Side chains at the edge of a peroxiredoxin

Our starting design is a 76-residue minibinder that lays its first strand along a strand of its target, a thioredoxin-dependent peroxiredoxin from Actinomycetota. Every structure and outcome here is computed, and none has been confirmed by experiment.

Target sequence: MARLDNGQSFPTLQVPRTGGGTLRLPDELAGHYGVVLIYRGAWCPYCNAQLAAFQRAADTLAALDVRVAALSVDDEPTTQALVDKHHLAYPVGHSADATHVATATGAYVNDEPRHLQSTGFVLAPDGTILTAVYSSGAIGRLVPDDVAGLVRYLRSKNGDGSTAQA

Starting design: GKVSLKDAVKDYKKKGINPSIRRYIAKNNIPQVENVEDYKDYDLEIVEIRQLDKKYKLILILDKDGNIILYQLRKI

The binder's I46, E48 and R50 pair backbone to backbone with the target's S136, Y134 and A132. At one end of this strand, binder E45 meets the target's G137 to G140 loop. Just past the other, binder L52 rests against target L150, Y153 and L154. Each round makes substitutions in the working design, the best so far, and is judged against it.

We begin with Y12F and E48K, a variant predicted to bind worse than the starting design. Binder position 12, in the first helix, makes no lasting contact either way. K48 keeps the backbone pairing but replaces a salt bridge to target R3 with neighbouring positive charges, a likely source of the loss.

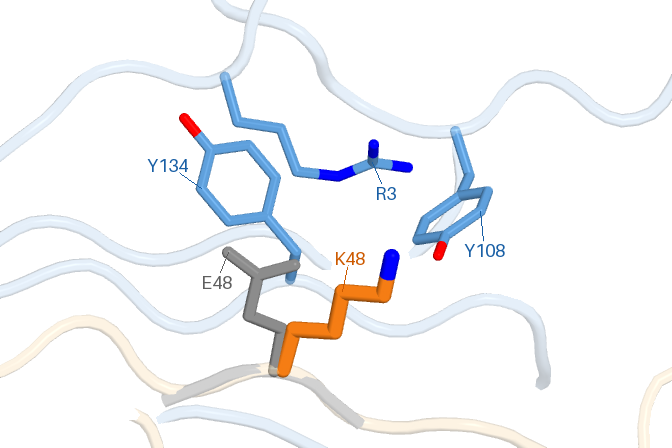
E48K beside target R3, Y108 and Y134, with the old side chain gray, the new one orange and target residues blue. These views use one predicted model apiece and draw its polar contacts as dashes; the description keeps to bonds found in a majority of the models.

The binder bearing E45Q and R50A is predicted to underperform the working design. Q45 loses the hydrogen bonds to target S135 and G140, plausibly because a neutral amide is a weaker acceptor than a carboxylate. A50 gives up packing on target R3 and a salt bridge to D5. Either change could be responsible.

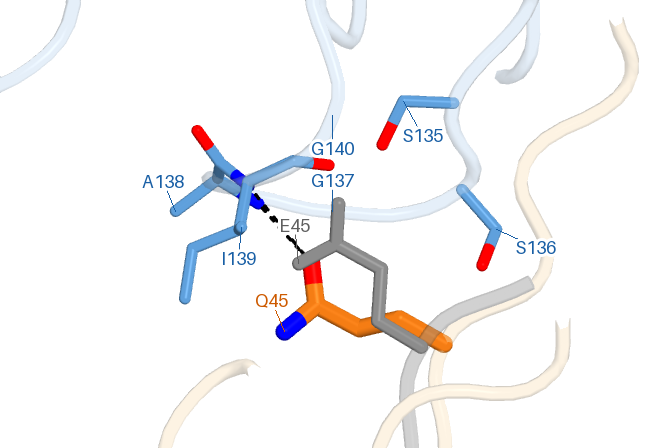
E45Q against target S135 to G140.

Next come E45M and E48N, which sharply lower predicted affinity. No reliable bound arrangement emerges. Methionine is a poor partner for the target loop's backbone amides, and asparagine cannot form a salt bridge with target R3, so two polar anchors probably go at once.

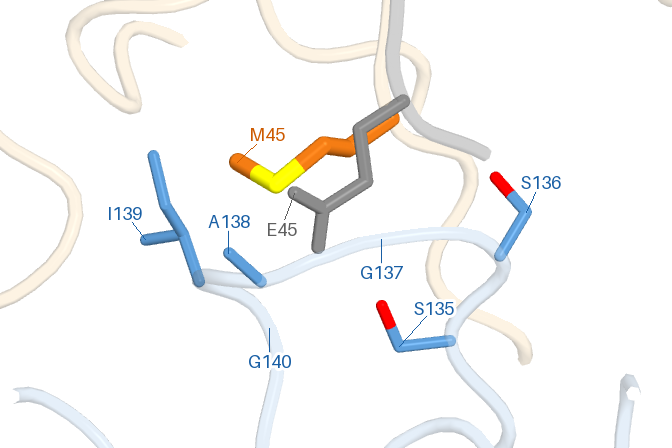
E45M, laid onto the earlier design's pose, with target S135 to G140.

For Y12Q with E45Y, the computed verdict is an impaired binder. Position 12 still has no stable partner. Y45 leans on target G137 but makes none of glutamate's hydrogen bonds, and the binder shifts. A ring appears to suit this loop poorly.

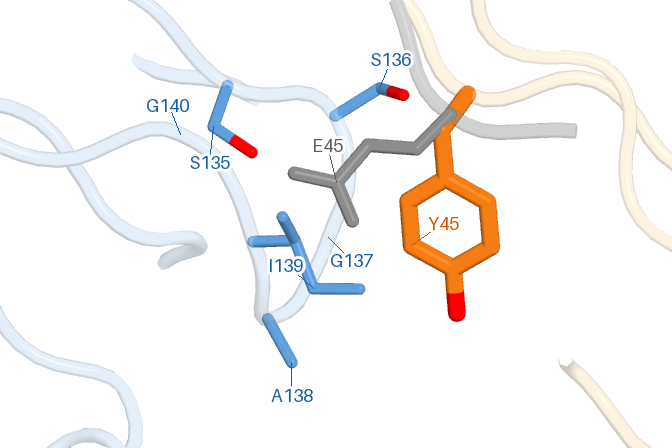
E45Y beside target S135 to G140.

Relative to the working design, R50Y with Q51L is predicted to bind better. Y50 forfeits the salt bridge to target D5, yet keeps packing on R3 and adds Y134, suggesting that an aromatic face fits here. L51 retains its backbone hydrogen bond to target N6. Both substitutions are carried forward.

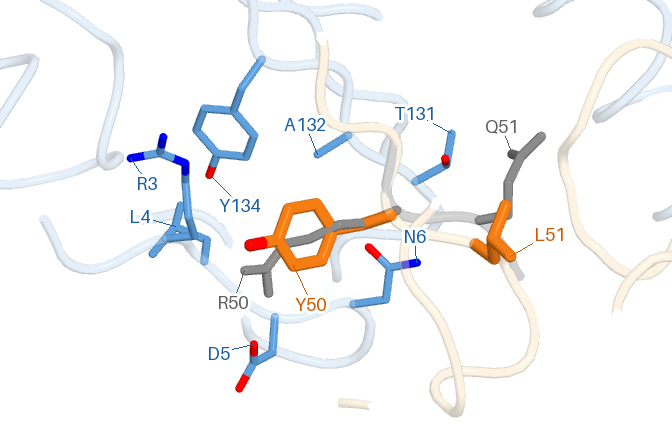
R50Y and Q51L near target R3, D5, N6 and Y134.

A binder carrying L44E and E48V is expected to fall far short of the working design, and it finds no dependable placement. L44, on the first strand, only grazed target S136. E48 had a salt bridge to target R3 and a hydrogen bond to Y108. Valine can supply neither, making it the likelier cause.

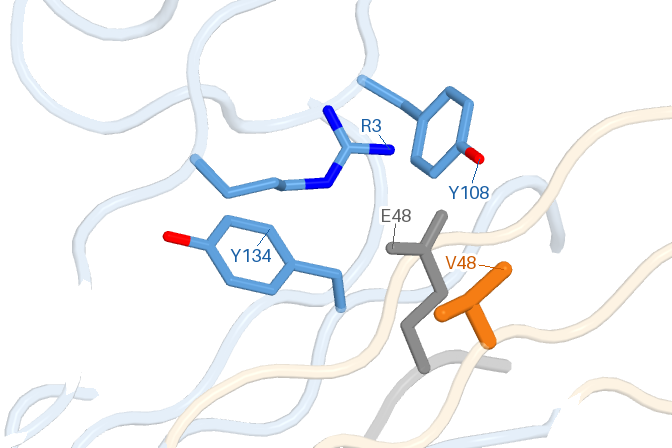
E48V, laid onto the earlier design's pose, with target R3, Y108 and Y134.

Together, L52A and D63Y leave predicted affinity about unchanged. Alanine still touches target L150 but no longer reaches L130 or Y153, while binder loop position 63 skims target I139 with either residue. Leucine's full bulk seems dispensable in this design, although we keep it.

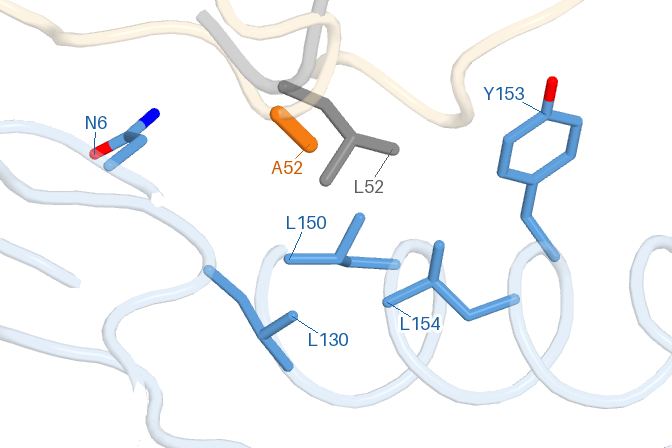
L52A with target L130, L150 and Y153.

With I46L and L52N, the model's verdict is an equivalent binder, and neither is adopted. Position 46 bonds to target S136 through its backbone, which leucine does equally well. N52 trades nonpolar packing for a backbone hydrogen bond to target N6, and new contacts elsewhere, including a salt bridge from binder K55 to target D5, may compensate.

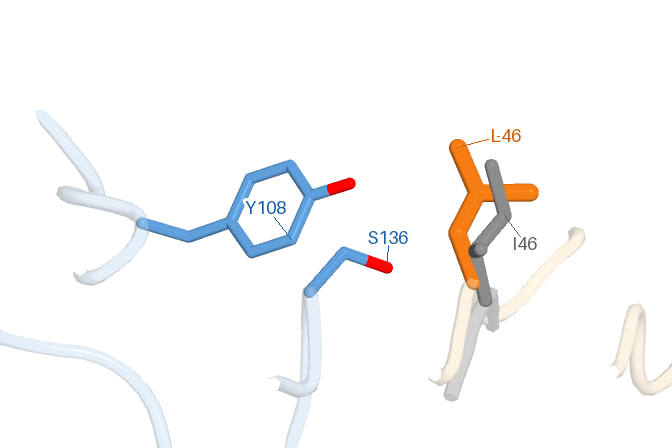
I46L beside target Y108 and S136.

The variant with E45R and G66I is expected to bind far worse than the working design, with no convincing complex. Arginine brings positive charge and hydrogen-bond donors to a target loop that seems to need an acceptor. Binder G66 lay at the fringe of target I139, and replacing a loop glycine could add strain.

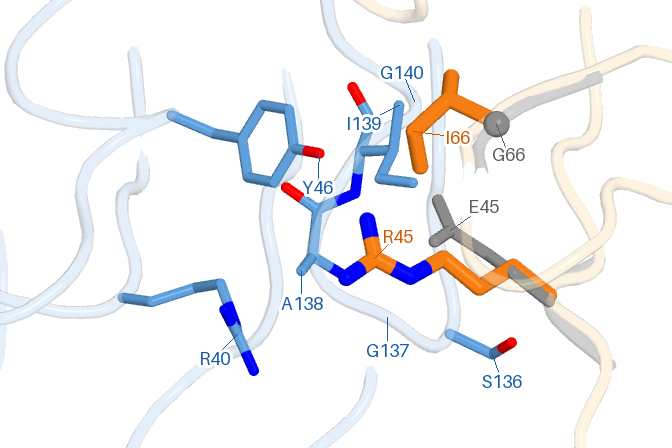
E45R and G66I, laid onto the earlier design's pose, near target R40, Y46 and S136 to G140.

The binder with E45Y and L52F is predicted to trail the working design by a wide margin. F52 packs against target L150, Y153 and L154 and bonds to the L130 backbone. Y45 lies across target G137 to I139, again without hydrogen bonds. Packing apparently cannot replace them, though F52 may share the blame.

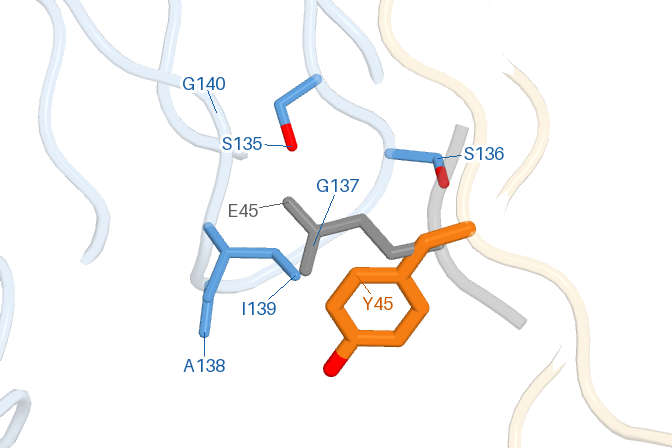
E45Y against target S135 to G140.

In the first helix, K13I and K14F keep modelled affinity roughly where it was. Position 13 has no persistent contact before or after, and F14 loses the lysine's packing on target Y153. That contact seems to matter little, and the lysines stay.

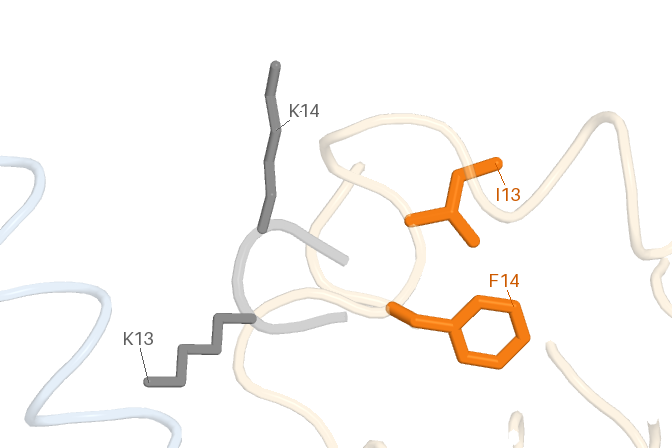
K13I and K14F, with the old binder laid onto the new pose and no target residue near enough to draw.

For Y50F with L51I, the predicted verdict is an improved binder. F50 keeps its contacts with target R3 and Y134 and also packs on A132. I51 only brushes the target, but neighbouring L52 now makes backbone hydrogen bonds to target N6 and L130. Isoleucine favors extended backbone and may help align this segment, though we cannot divide the credit. This becomes the working design.

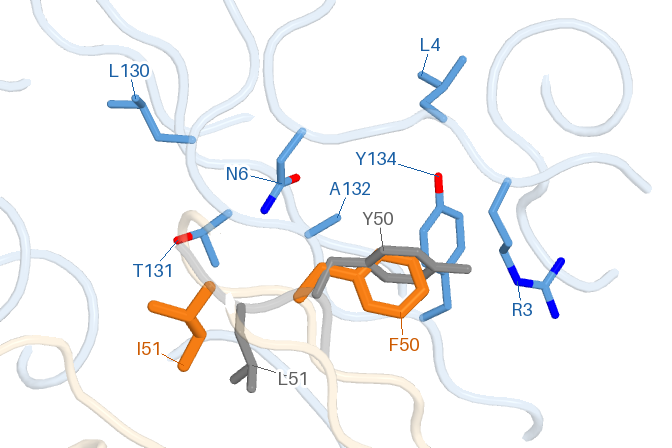
Y50F and L51I near target R3, N6, L130, A132 and Y134.

Compared with it, F50Y plus L52I is predicted to bind much worse. The ring at 50 packs as before. I52 still meets target L130 and L150 but loses the backbone bonds to N6 and L130. Branching next to the main chain may be awkward in this binder loop.

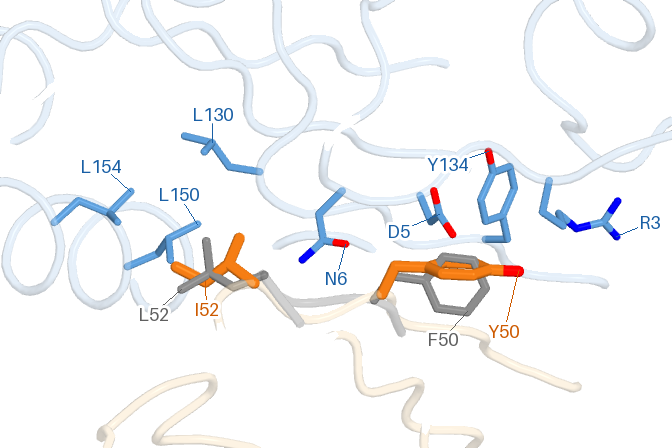
F50Y and L52I with target R3, N6, L130, Y134 and L150.

The binder bearing N18M and F50Y is expected to perform like the working design, which we retain. Loop position 18 stays at the margin of target D146. Y50 keeps the packing on target R3 and Y134, though not on A132. The hydroxyl seems to cost little, pointing to L52I in the previous round.

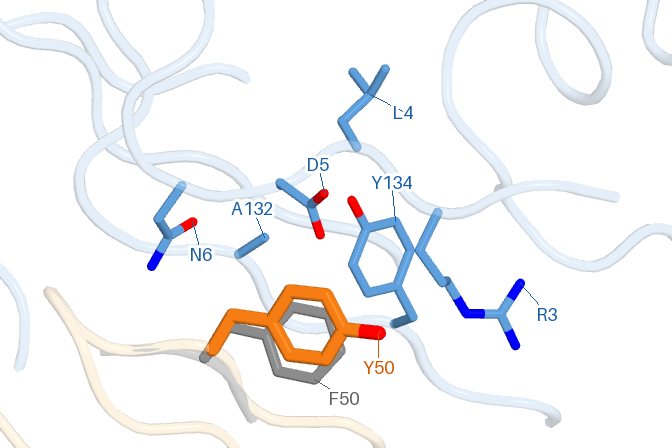
F50Y beside target R3, A132 and Y134.

Combining I25L with F50Y raises predicted affinity, and both enter the working design. Y50 preserves phenylalanine's contacts, and binder E48 gains packing on target Y134, as it also did in the previous round. Position 25, in the second helix, has no regular target contact. The contacts do not explain this gain, though an effect within the binder's fold is possible.

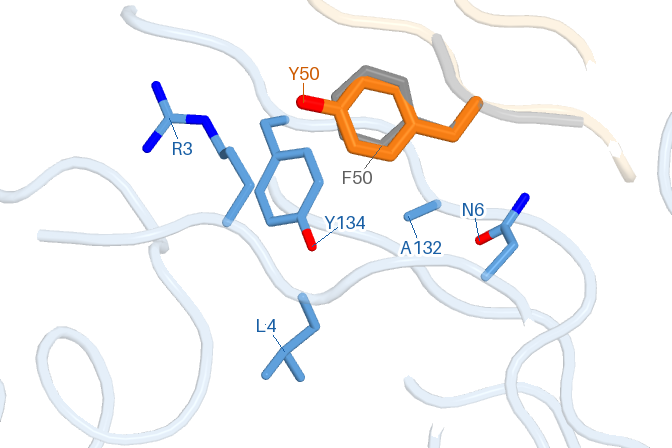
F50Y with target R3, N6, A132 and Y134.

For I51L with L52I, the computed verdict is a severely impaired binder. L51 recovers its backbone bond to target N6, but I52 loses its own to N6 and L130. The binder shifts, and its S20 lets go of target D146. Exchanging the order of two isomers apparently unsettles this end of the strand.

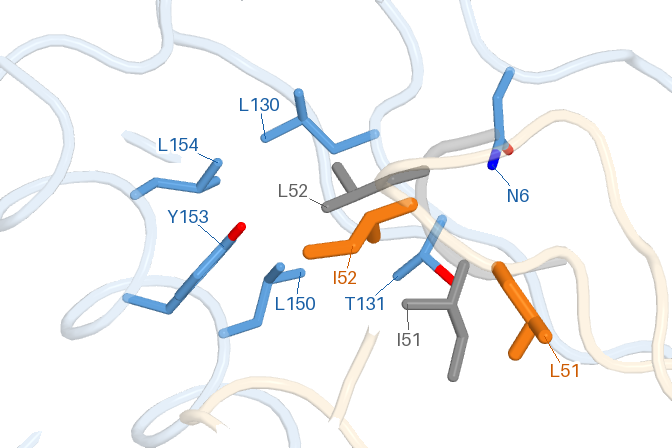
I51L and L52I near target N6, L130, L150 and Y153.

Against the working design, N18M with L52I is predicted to bind far worse. Position 18 stays clear of the target. I52 keeps its hold on target L130 but loses N6 and L150, the binder moves, and the salt bridge from binder K55 to target D5 breaks. N18M was tolerated earlier, so isoleucine is again the main suspect.

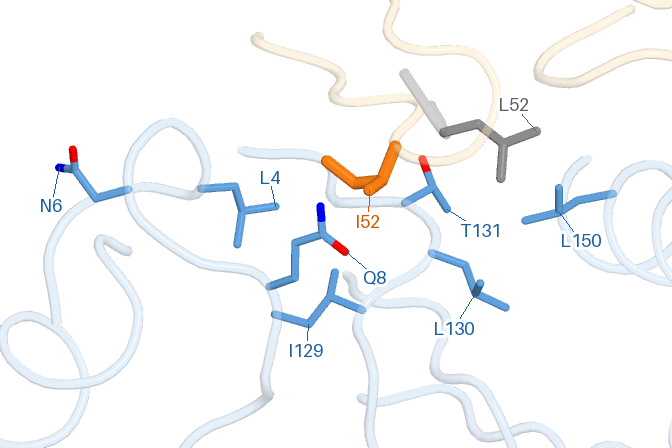
L52I with target N6, L130 and L150.

The best design overall carries I25L, R50Y and Q51I relative to the start. It is predicted to bind far better, with a confidently modelled interface.

Final design: GKVSLKDAVKDYKKKGINPSIRRYLAKNNIPQVENVEDYKDYDLEIVEIYILDKKYKLILILDKDGNIILYQLRKI

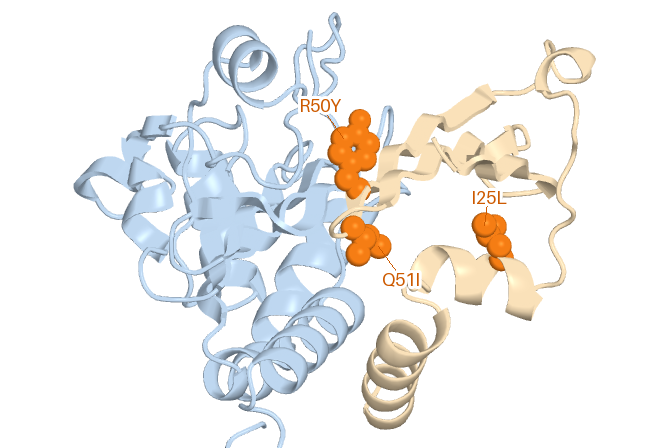
The final complex, with the target pale blue, the binder pale orange and side chains that differ from the start as orange spheres.

What does this target want? Remembering that substitutions always came in pairs, the predictions favor a binder strand paired with target A132 to S136 and anchored by glutamates. Binder E45 offers a carboxylate to target S135 and the backbone of A138 to G140, while binder E48 balances target R3. Every variant replacing either fared worse, so neutral or positive residues there are best avoided.

The predictions also favor an aromatic ring at binder position 50, against target R3 and Y134, followed by isoleucine at 51 and leucine at 52, which meets target L130 and L150. Alanine and asparagine were tolerated at 52 in an earlier design, but every variant with isoleucine there fell sharply. Around this strand, the final model has binder Y12 and K13 on target Y153, binder S20 and R23 bonding to target D146, and binder L60, L62 and I68 providing nonpolar cover for target I139.